Designing a nanobody against a Paraburkholderia death domain-containing protein

The surface this nanobody covers is mostly helical, with leucines and a phenylalanine among several charged side chains, and a loop that adds a tryptophan and a proline. It belongs to a death domain-containing protein from Paraburkholderia, and the sequence used here may be just one domain of it.

Target sequence: MVPYLSERENSIEHVNATCLRLFDRWCETRSVVPLTYLLRAWPMMNGDPETLRRLATALREIRRQHLHDSNDTAFQEICELSDCVEDLLALSSLPTWLTSGW

Starting nanobody: QVQLVETGGGLVQPGGSLRLSCTASGFTFEVLYSHWVRQAPGKGLEWLSGIKISTGAKFYADSVKGRFTISRDNAKNTLYLQMNSLQPDDTAVYFCAKPARDSYGRMYKYWGQGTQVTVSS

Predicted complex (target, then binder):
């Protein structure tokens, strides 16, 4: 039971925990490129839009670099994680015509 | 207040050695990993090495394996990076990074301010 966490906070912690599993795997395989991208944005403390965008960008780049591993469960986790991050970003973003640079 | 302070950088000739230190203070959270990363001039971050705190397992990027050794001294709350056989391509600002988790399961990432390593003749 986590009575002090909102639905948004639970989603952020789920994203952070999933990233930890990927991080463990990539350390074991010495996968420098995905580790470097992930360290730019993970873990997220509060899921502010800039941090969410950095993580979304990192996941997109990691996905692109892992195309030859299409049957890897890490690839499926990366895709699911990207969807979750995009959902969080959509919920926290102002319409683009209103933004003045965050 | 959590602080990470890197020291030990400097100017060294090719083939030389340096030992970097990262001293942590103010931590009340469970540290998950301790990492070294670097950023060469005009380049992005490059992950170099890490320790998984729960197991003590050590990991190295292929570019530094055999030359760099990560270690820690828990009594001093200090992470080390021993760097041997340094070459000009190792010139960079070196950072330590520590992902951590509080008692509620929230994750945090702490960075030092970095220490400059310059390898040149």
């Amino acid at each position: 039971m986590v009575p002090y966490l909102s639905e948004r906070e639970n989603s952020i912690e789920h994203v952070n925990a999933t990233c930890l599993r990927l991080f463990d795997r990539w350390c074991e395989t010495r996968s420098v490129v995905p580790l470097t991208y992930l360290l730019r944005a993970w873990p997220m403390m509060n899921g502010d839009p800039e941090t969410l965008r950095r993580l979304a960008t990192a996941l997109r780049e990691i996905r692109r670099q892992h195309l030859h591993d299409s049957n890897d469960t890490a690839f499926q986790e990366i895709c699911e994680l990207s969807d979750c991050v995009e959902d969080l970003l959509a919920l926290s973003s102002l319409p683009t015509w209103l933004t003045s640079g965050w | 207040q959590v602080q990470l302070v890197e020291t030990g950088g400097g100017l060294v000739q090719p083939g030389g050695s340096l030992r970097l230190s990262c001293t942590a203070s103010g931590f009340t959270f469970e540290v998950l990993y301790s990492h070294w990363v670097r950023q060469a001039p005009g380049k992005g971050l490059e992950w170099l090495s890490g320790i998984k705190i729960s197991t003590g397992a050590k990991f190295y990027a292929d570019s530094v394996k055999g030359r760099f050794t990560i270690s820690r001294d828990n009594a001093k709350n200090t992470l080390y990076l021993q760097m041997n056989s340094l070459q000009p391509d190792d010139t960079a600002v070196y950072f330590c990074a520590k992902p951590a988790r509080d008692s509620y399961g929230r994750m945090y990432k702490y960075w030092g301010q970095g220490t400059q390593v310059t390898v040149s003749s």

Residues are numbered sequentially along each chain, not by an antibody scheme. Nothing here is measured: the structures are predicted, and every effect on binding is a computational judgment of the modelled interface. Each design makes one or two replacements in the template, meaning the best nanobody so far, and is compared with it. The starting sequence is the first template.

Design 1. The binder's His35, in CDR1, rests against target Phe23, while Pro99, in CDR3, lies against target Trp42 and Pro43. What happens when His35Trp/Pro99Tyr puts a larger ring at both positions?

Result: The design scores level with the template, which is kept. Trp35 reaches target Leu39 as well as Phe23. Tyr99 touches target Phe23, Trp42 and Pro43 and hydrogen bonds to the Trp42 backbone. Extra contacts evidently need not add up to a better interface.

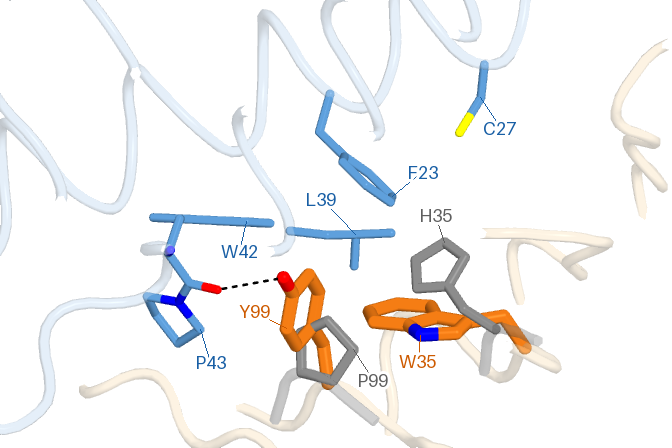
His35Trp/Pro99Tyr near target Phe23, Leu39, Trp42 and Pro43, with old side chains gray, new ones orange and target residues blue. Dashes in these pictures mark polar contacts in a single prediction; a bond that most other predictions lack is treated as absent in the text.

Design 2. Met107, in CDR3, lies across target Asn16, Leu20, Trp42 and Pro43 and makes a backbone hydrogen bond to target Glu13. How does Met107Leu fare?

Result: It scores below the template. The nanobody cannot be placed on the target with confidence, so there are no new contacts to explain why.

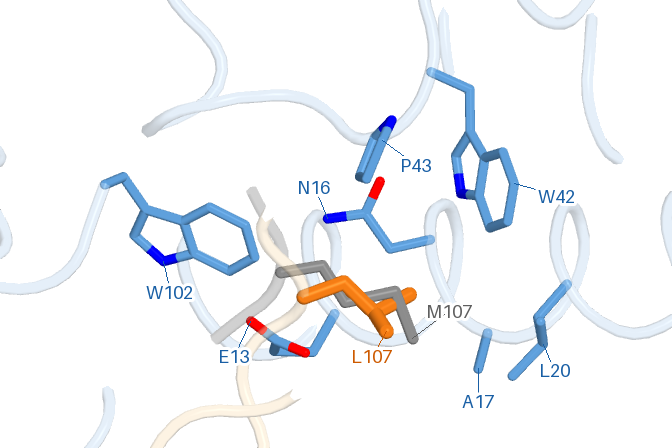
Met107Leu with target Glu13, Asn16, Leu20, Trp42 and Pro43.

Design 3. Lys52, in CDR2, forms a salt bridge with target Asp24. What is the effect of Lys52Gly?

Result: The replacement is predicted to weaken binding, and no reliable arrangement of the complex emerges. Glycine has no side chain to offer the aspartate, making the loss of the charge pair a likely cause.

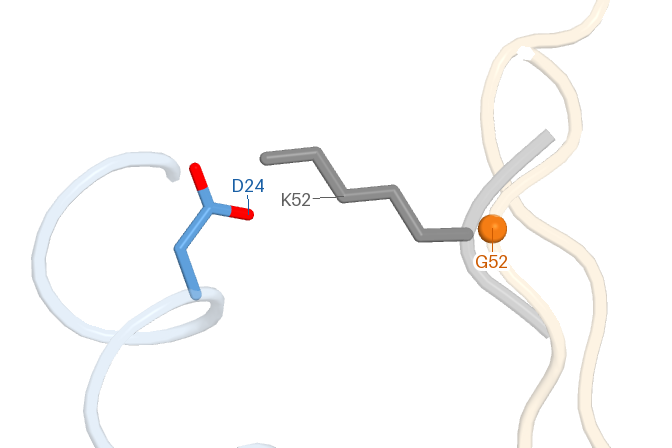
Lys52Gly laid onto the template's pose, beside target Asp24.

Design 4. Phe59, in CDR2, covers target Cys27 and Glu28, and Pro99 meets target Trp42 and Pro43. Where does Phe59Val/Pro99Tyr rank?

Result: The pair is disfavored by the calculation, and the nanobody's position is too uncertain to read contacts from. Since Tyr99 also appears in the neutral design 1, suspicion falls on Val59, though neither replacement is tested alone.

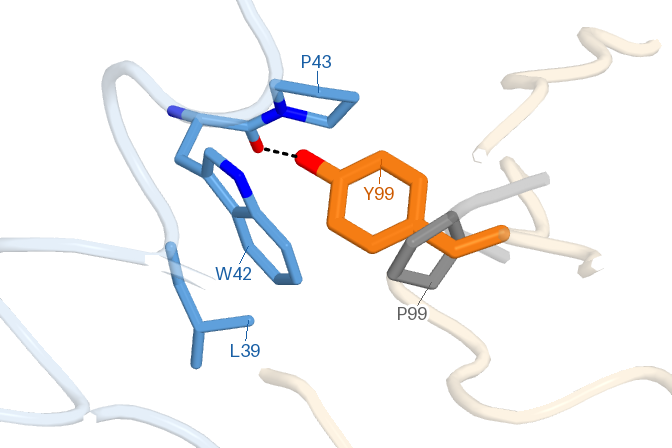
The Pro99Tyr part of the pair, with target Leu39, Trp42 and Pro43.

Design 5. Phe59Lys puts a positive charge where the binder's ring touches target Cys27 and Glu28. How does the calculation respond?

Result: This design ranks below the template and has no dependable docked structure. A nearby glutamate is apparently not enough to make lysine suit this position.

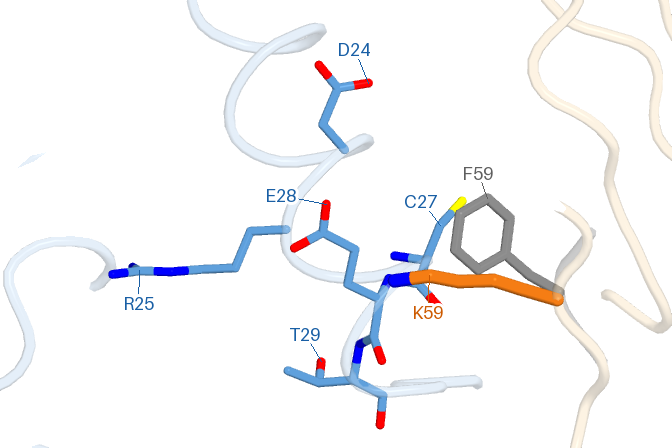
Phe59Lys laid onto the template's pose, near target Asp24, Cys27 and Glu28.

Design 6. What follows when Pro99Leu changes the binder's proline facing target Trp42 and Pro43?

Result: The replacement is favored by the calculation, and Leu99 enters the template. It touches the same two target residues, while the binder's Tyr33 loses its contact with target Leu20. Leucine may fit the nonpolar loop surface more closely, or removing proline may let CDR3 settle differently; the contacts do not decide between these.

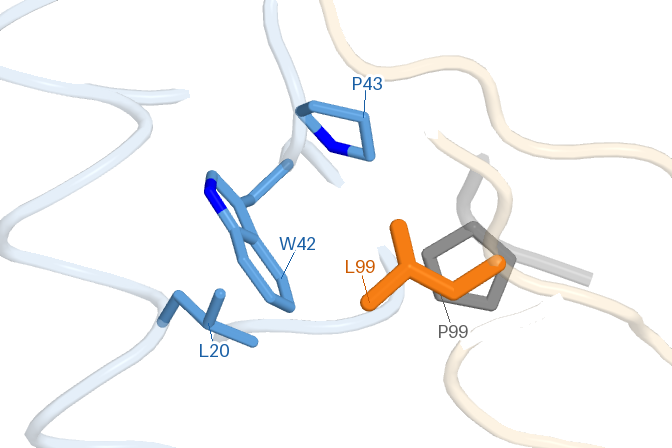
Pro99Leu with target Leu20, Trp42 and Pro43.

Design 7. In this template, Lys109 of CDR3 hydrogen bonds to the backbone of target Leu39 and Trp42 and leans on Trp42 and Pro43. What does Lys109Met do?

Result: It is predicted to strengthen binding, and Met109 is carried forward. The hydrogen bonds are gone, but methionine nestles against target Leu39, Trp42 and Pro43, and the binder's framework Trp111 now reaches Leu39 too. This greasy patch probably prefers an uncharged chain to a lysine, whose charge is costly to draw out of water.

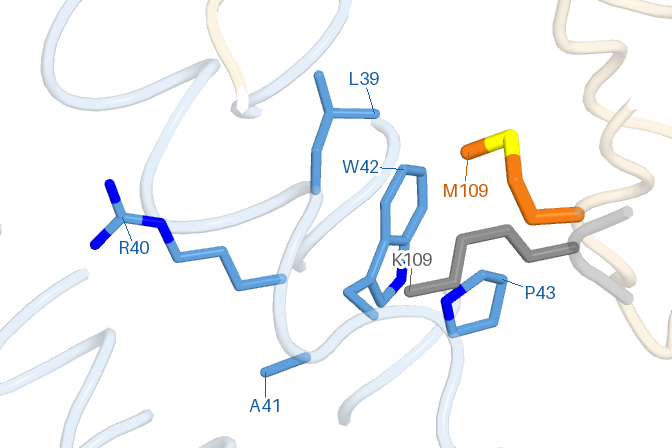
Lys109Met with target Leu39, Arg40, Trp42 and Pro43.

Design 8. The binder's Met107 and Met109 share target Trp42 and Pro43, with the first also touching target Asn16 and Leu20, and the second Leu39. How does Met107Phe/Met109Asn compare?

Result: It scores far below the template. Phe107 keeps target Asn16, Leu20 and Pro43, while Asn109 touches Pro43 and hydrogen bonds to the Trp42 backbone. Neither packs against that tryptophan any longer, a plausible cause, although this pair cannot divide the blame.

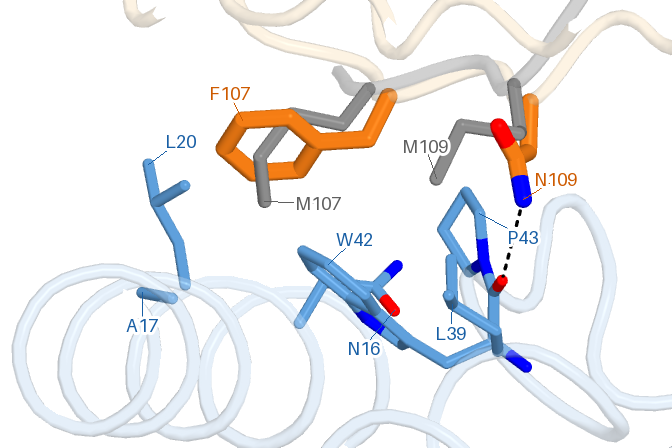
Met107Phe/Met109Asn with target Asn16, Leu20, Leu39, Trp42 and Pro43.

Design 9. Phe59Leu exchanges the binder's ring over target Cys27 and Glu28 for a branched hydrophobic chain. What is the outcome?

Result: The calculation disfavors it. Leu59 holds on to target Cys27 but not Glu28. Its shape may suit the spot less well, and hydrophobic character alone does not seem sufficient here.

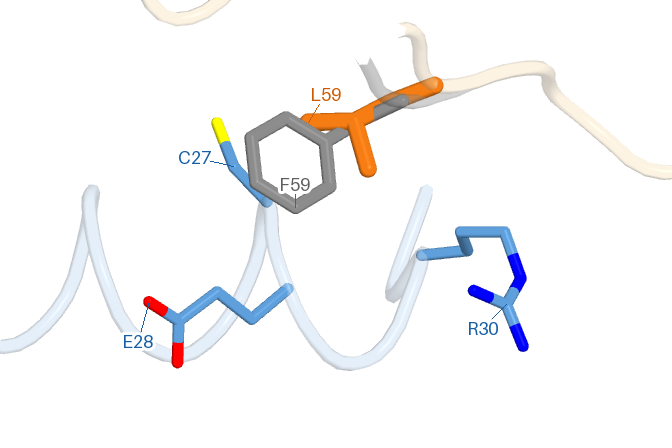
Phe59Leu with target Cys27, Glu28 and Arg30.

Design 10. The binder's Lys52 pairs with target Asp24, and Phe59 sits on target Cys27 and Glu28. What if Lys52His/Phe59Lys shifts the lysine from one CDR2 position to the other?

Result: Binding is predicted to weaken greatly. Lys59 keeps both of the ring's contacts and forms a salt bridge with target Glu28, but His52 only grazes target Asp24, and the binder's Met107 slips off target Trp42. As with glycine in design 3, losing the bridge to Asp24 is a likely cost, and the new bridge does not rescue the design.

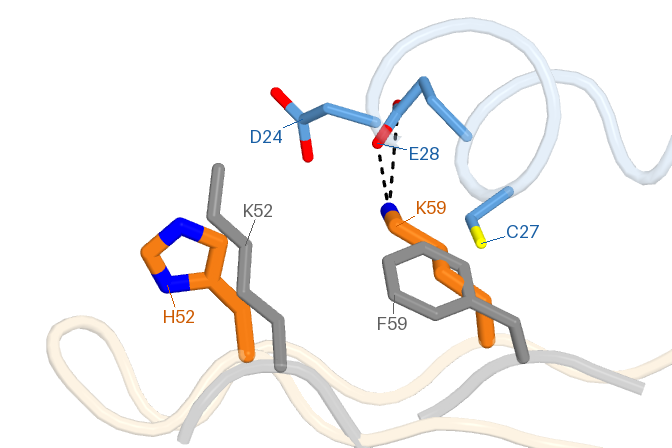
Lys52His/Phe59Lys with target Asp24, Cys27 and Glu28.

Design 11. Leu32, in CDR1, makes only glancing contact with target Leu20. Does Leu32His make a difference?

Result: It scores below the template. His32 finds no lasting partner on the target, although the binder's Arg101 gains a salt bridge with target Glu13. The contacts do not explain the decline; leucine may help to shape the binder's own loops.

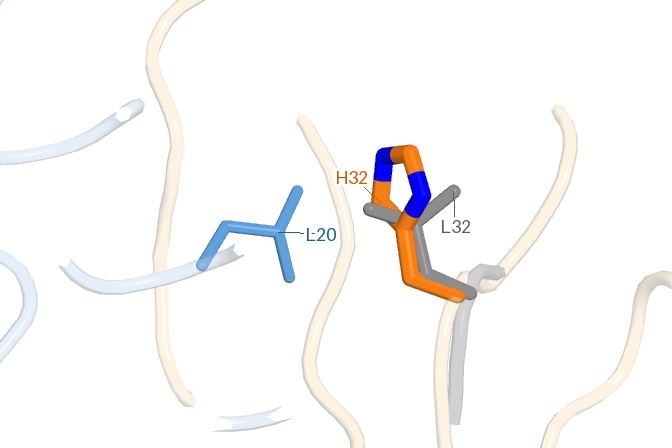
Leu32His beside target Leu20.

Design 12. The binder's His35 meets target Phe23, and Met107 spans target Asn16, Leu20, Trp42 and Pro43. How is His35Ala/Met107Ile judged?

Result: The pair is disfavored by the calculation. Ala35 has no stable contact with the target, and Ile107 keeps three partners but misses Asn16. Nearby, the binder's Leu99 trades target Pro43 for Phe23, and Met109 loses target Trp42. The packing seems to loosen, and either replacement could be responsible.

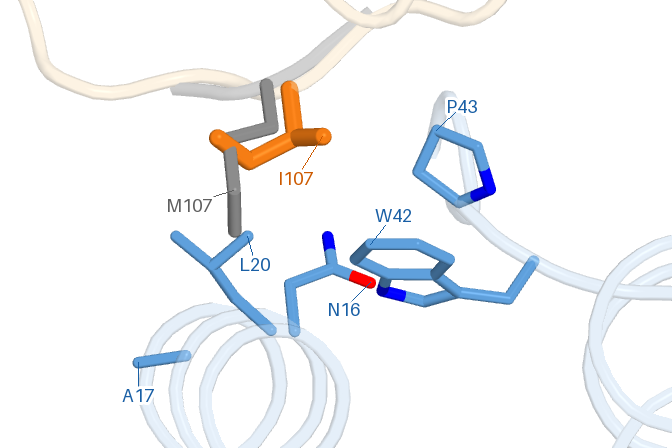
The Met107Ile part of the pair, with target Asn16, Leu20, Trp42 and Pro43.

Design 13. Met107Phe/Met109Asp puts a ring and an acid in place of the two binder methionines that meet over target Trp42 and Pro43. Where does this combination land?

Result: It lands far below the template. Phe107 again misses target Trp42, Asp109 touches only target Pro43, and the binder's Trp111 parts from target Leu39. A negative charge is probably ill suited to this nonpolar patch, but its effect is mixed with that of Phe107.

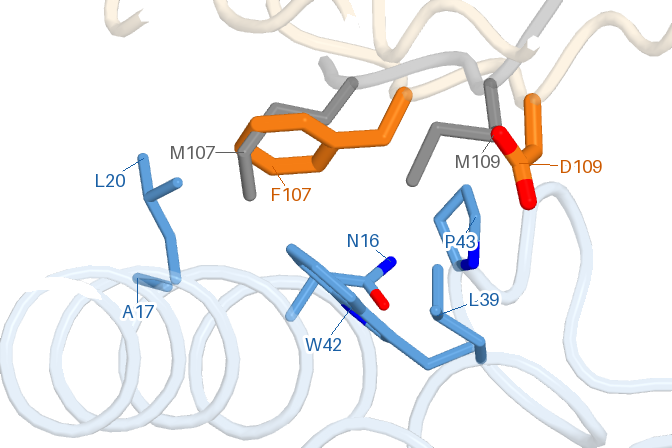
Met107Phe/Met109Asp with target Asn16, Leu20, Leu39, Trp42 and Pro43.

Design 14. What happens when Phe59Asn places a small polar amide where the binder's ring contacts target Cys27 and Glu28?

Result: The design scores about the same as the template, so Phe59 stays. Asn59 touches only target Cys27, just as the disfavored Leu59 does. The contacts therefore cannot account for the difference between them, and neither a ring nor its contact with Glu28 appears essential.

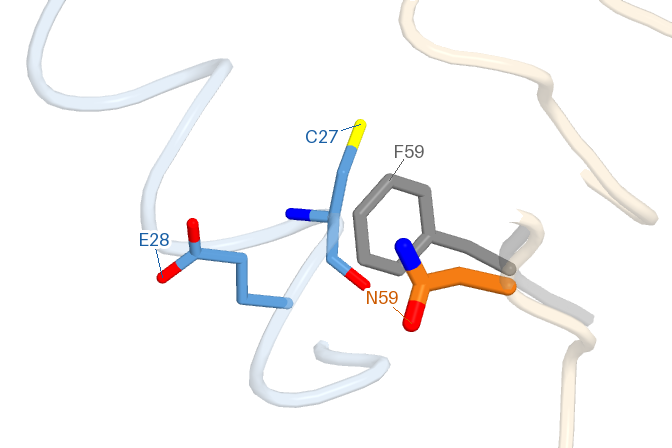
Phe59Asn with target Cys27 and Glu28.

Design 15. Arg106, in CDR3, touches target Glu13 in the starting complex but has no persistent target contact in the present template. What comes of Arg106Thr?

Result: It is predicted to weaken binding. Thr106 has no steady partner on the target either, so any explanation is indirect. Arginine might support the shape of CDR3 or attract the target's acidic residues from a distance.

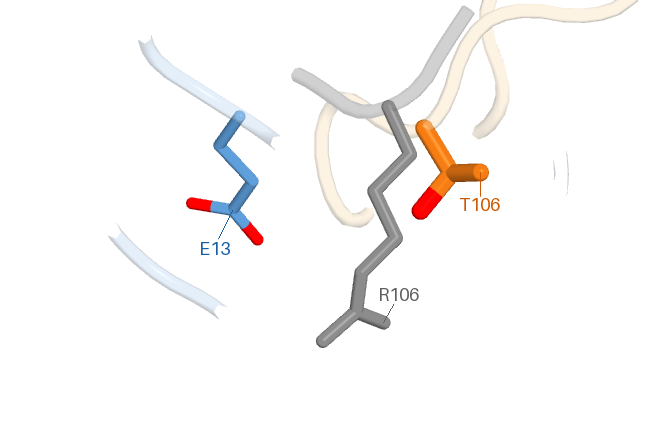
Arg106Thr with target Glu13.

Design 16. How does Met107Phe fare by itself, replacing the binder's flexible chain among target Asn16, Leu20, Trp42 and Pro43?

Result: It is strongly disfavored by the calculation. Phe107 retains the other three contacts, but both it and the binder's Met109 lose target Trp42. The rigid ring probably disturbs the fit around that tryptophan. Because this replacement suffices for a large drop, designs 8 and 13 say little about Asn109 or Asp109 themselves.

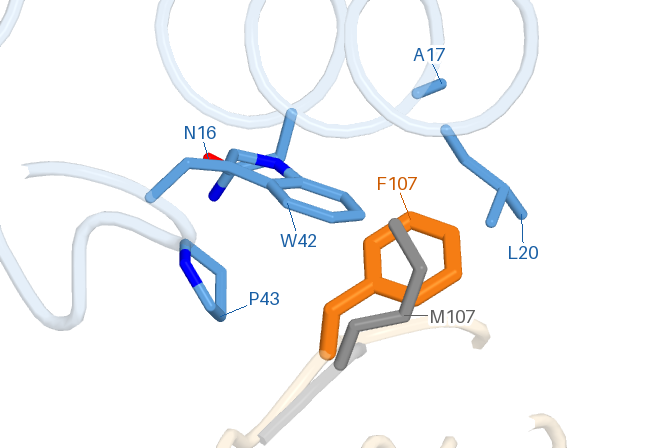
Met107Phe with target Asn16, Ala17, Leu20, Trp42 and Pro43.

Design 17. Ala57, in CDR2, has no regular contact with the target, while Met107 touches target Asn16, Leu20, Trp42 and Pro43. What is the verdict on Ala57Lys/Met107Leu?

Result: The pair scores above the template, and both replacements are carried forward. Lys57 lies against target Glu28 and forms a salt bridge with it, while Leu107 keeps all four of the methionine's contacts. The added bridge is a plausible source of the gain, since Met107Leu alone is disfavored in design 2. That comparison uses an earlier template, however, so neither replacement can take sole credit.

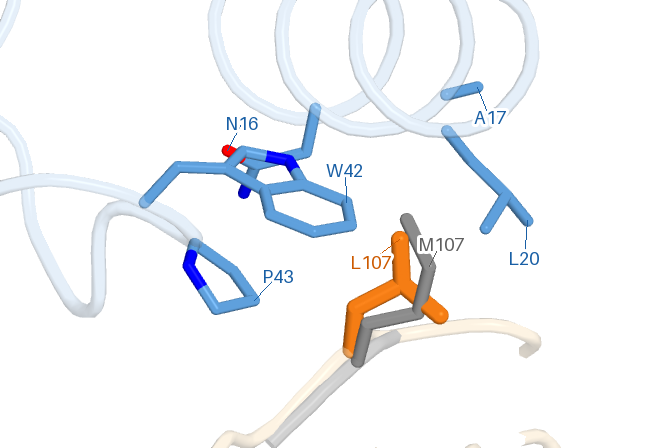
The Met107Leu part of the pair, with target Asn16, Leu20, Trp42 and Pro43.

Design 18. The binder's Leu107 now sits among target Asn16, Leu20, Trp42 and Pro43. What does Leu107Ser bring?

Result: Binding is predicted to weaken sharply, and leucine stays. Ser107 reaches only target Pro43. The short, polar side chain probably leaves the hydrophobic surface of target Leu20 and Trp42 uncovered.

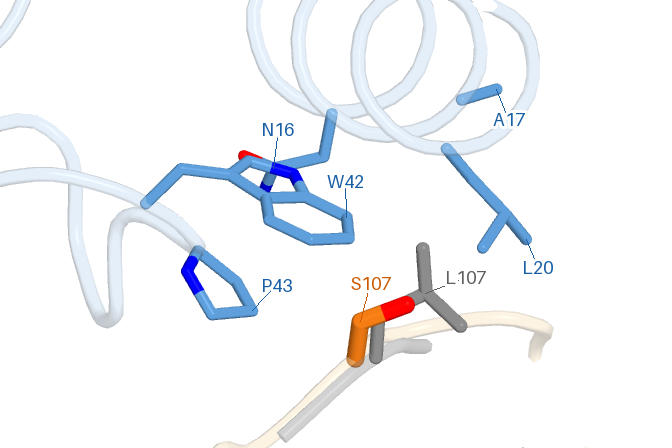
Leu107Ser with target Asn16, Ala17, Leu20, Trp42 and Pro43.

The best design overall is design 17, which carries Ala57Lys/Pro99Leu/Met107Leu/Lys109Met relative to the start. It scores far above the starting nanobody, and its interface is predicted with moderate confidence.

Final nanobody: QVQLVETGGGLVQPGGSLRLSCTASGFTFEVLYSHWVRQAPGKGLEWLSGIKISTGKKFYADSVKGRFTISRDNAKNTLYLQMNSLQPDDTAVYFCAKLARDSYGRLYMYWGQGTQVTVSS

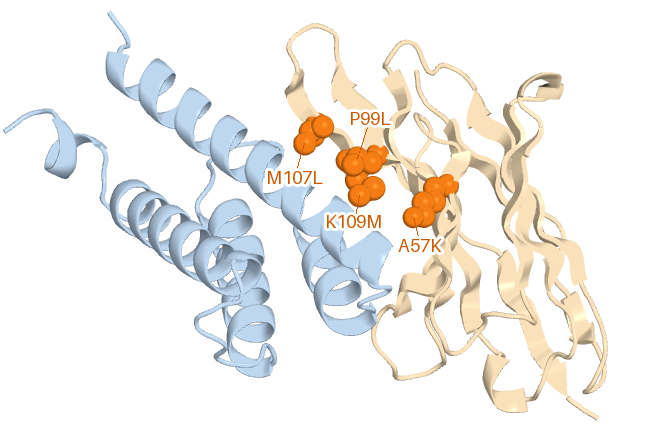
The whole final complex, with the target pale blue, the binder pale orange and the side chains that differ from the start as orange spheres.

What, then, does this target want from a binder? The predictions favor medium-sized, nonaromatic hydrophobic side chains in CDR3, gathered around target Trp42 and Pro43: leucine at 99, methionine at 109, and methionine or, in the final combination, leucine at 107. Position 107 extends this cover to target Leu20, and position 109 extends it to target Leu39. Around them, the binder's Tyr33 and His35 meet target Phe23, Tyr108 meets target Met45, and framework Trp47 and Trp111 both reach target Leu39.

On the acidic part of the site, the predictions favor precisely placed positive charge, with Lys52 facing target Asp24 and, as part of the best design, Lys57 facing target Glu28. Binder position 59 accepts phenylalanine or asparagine, while lysine and leucine are disfavored there. The calculations argue most strongly against a bulky ring or a small polar residue at 107, and also against giving up Lys52. They favor keeping the binder's Leu32 and Arg106 over the alternatives tried, even though these residues have little direct contact with the target.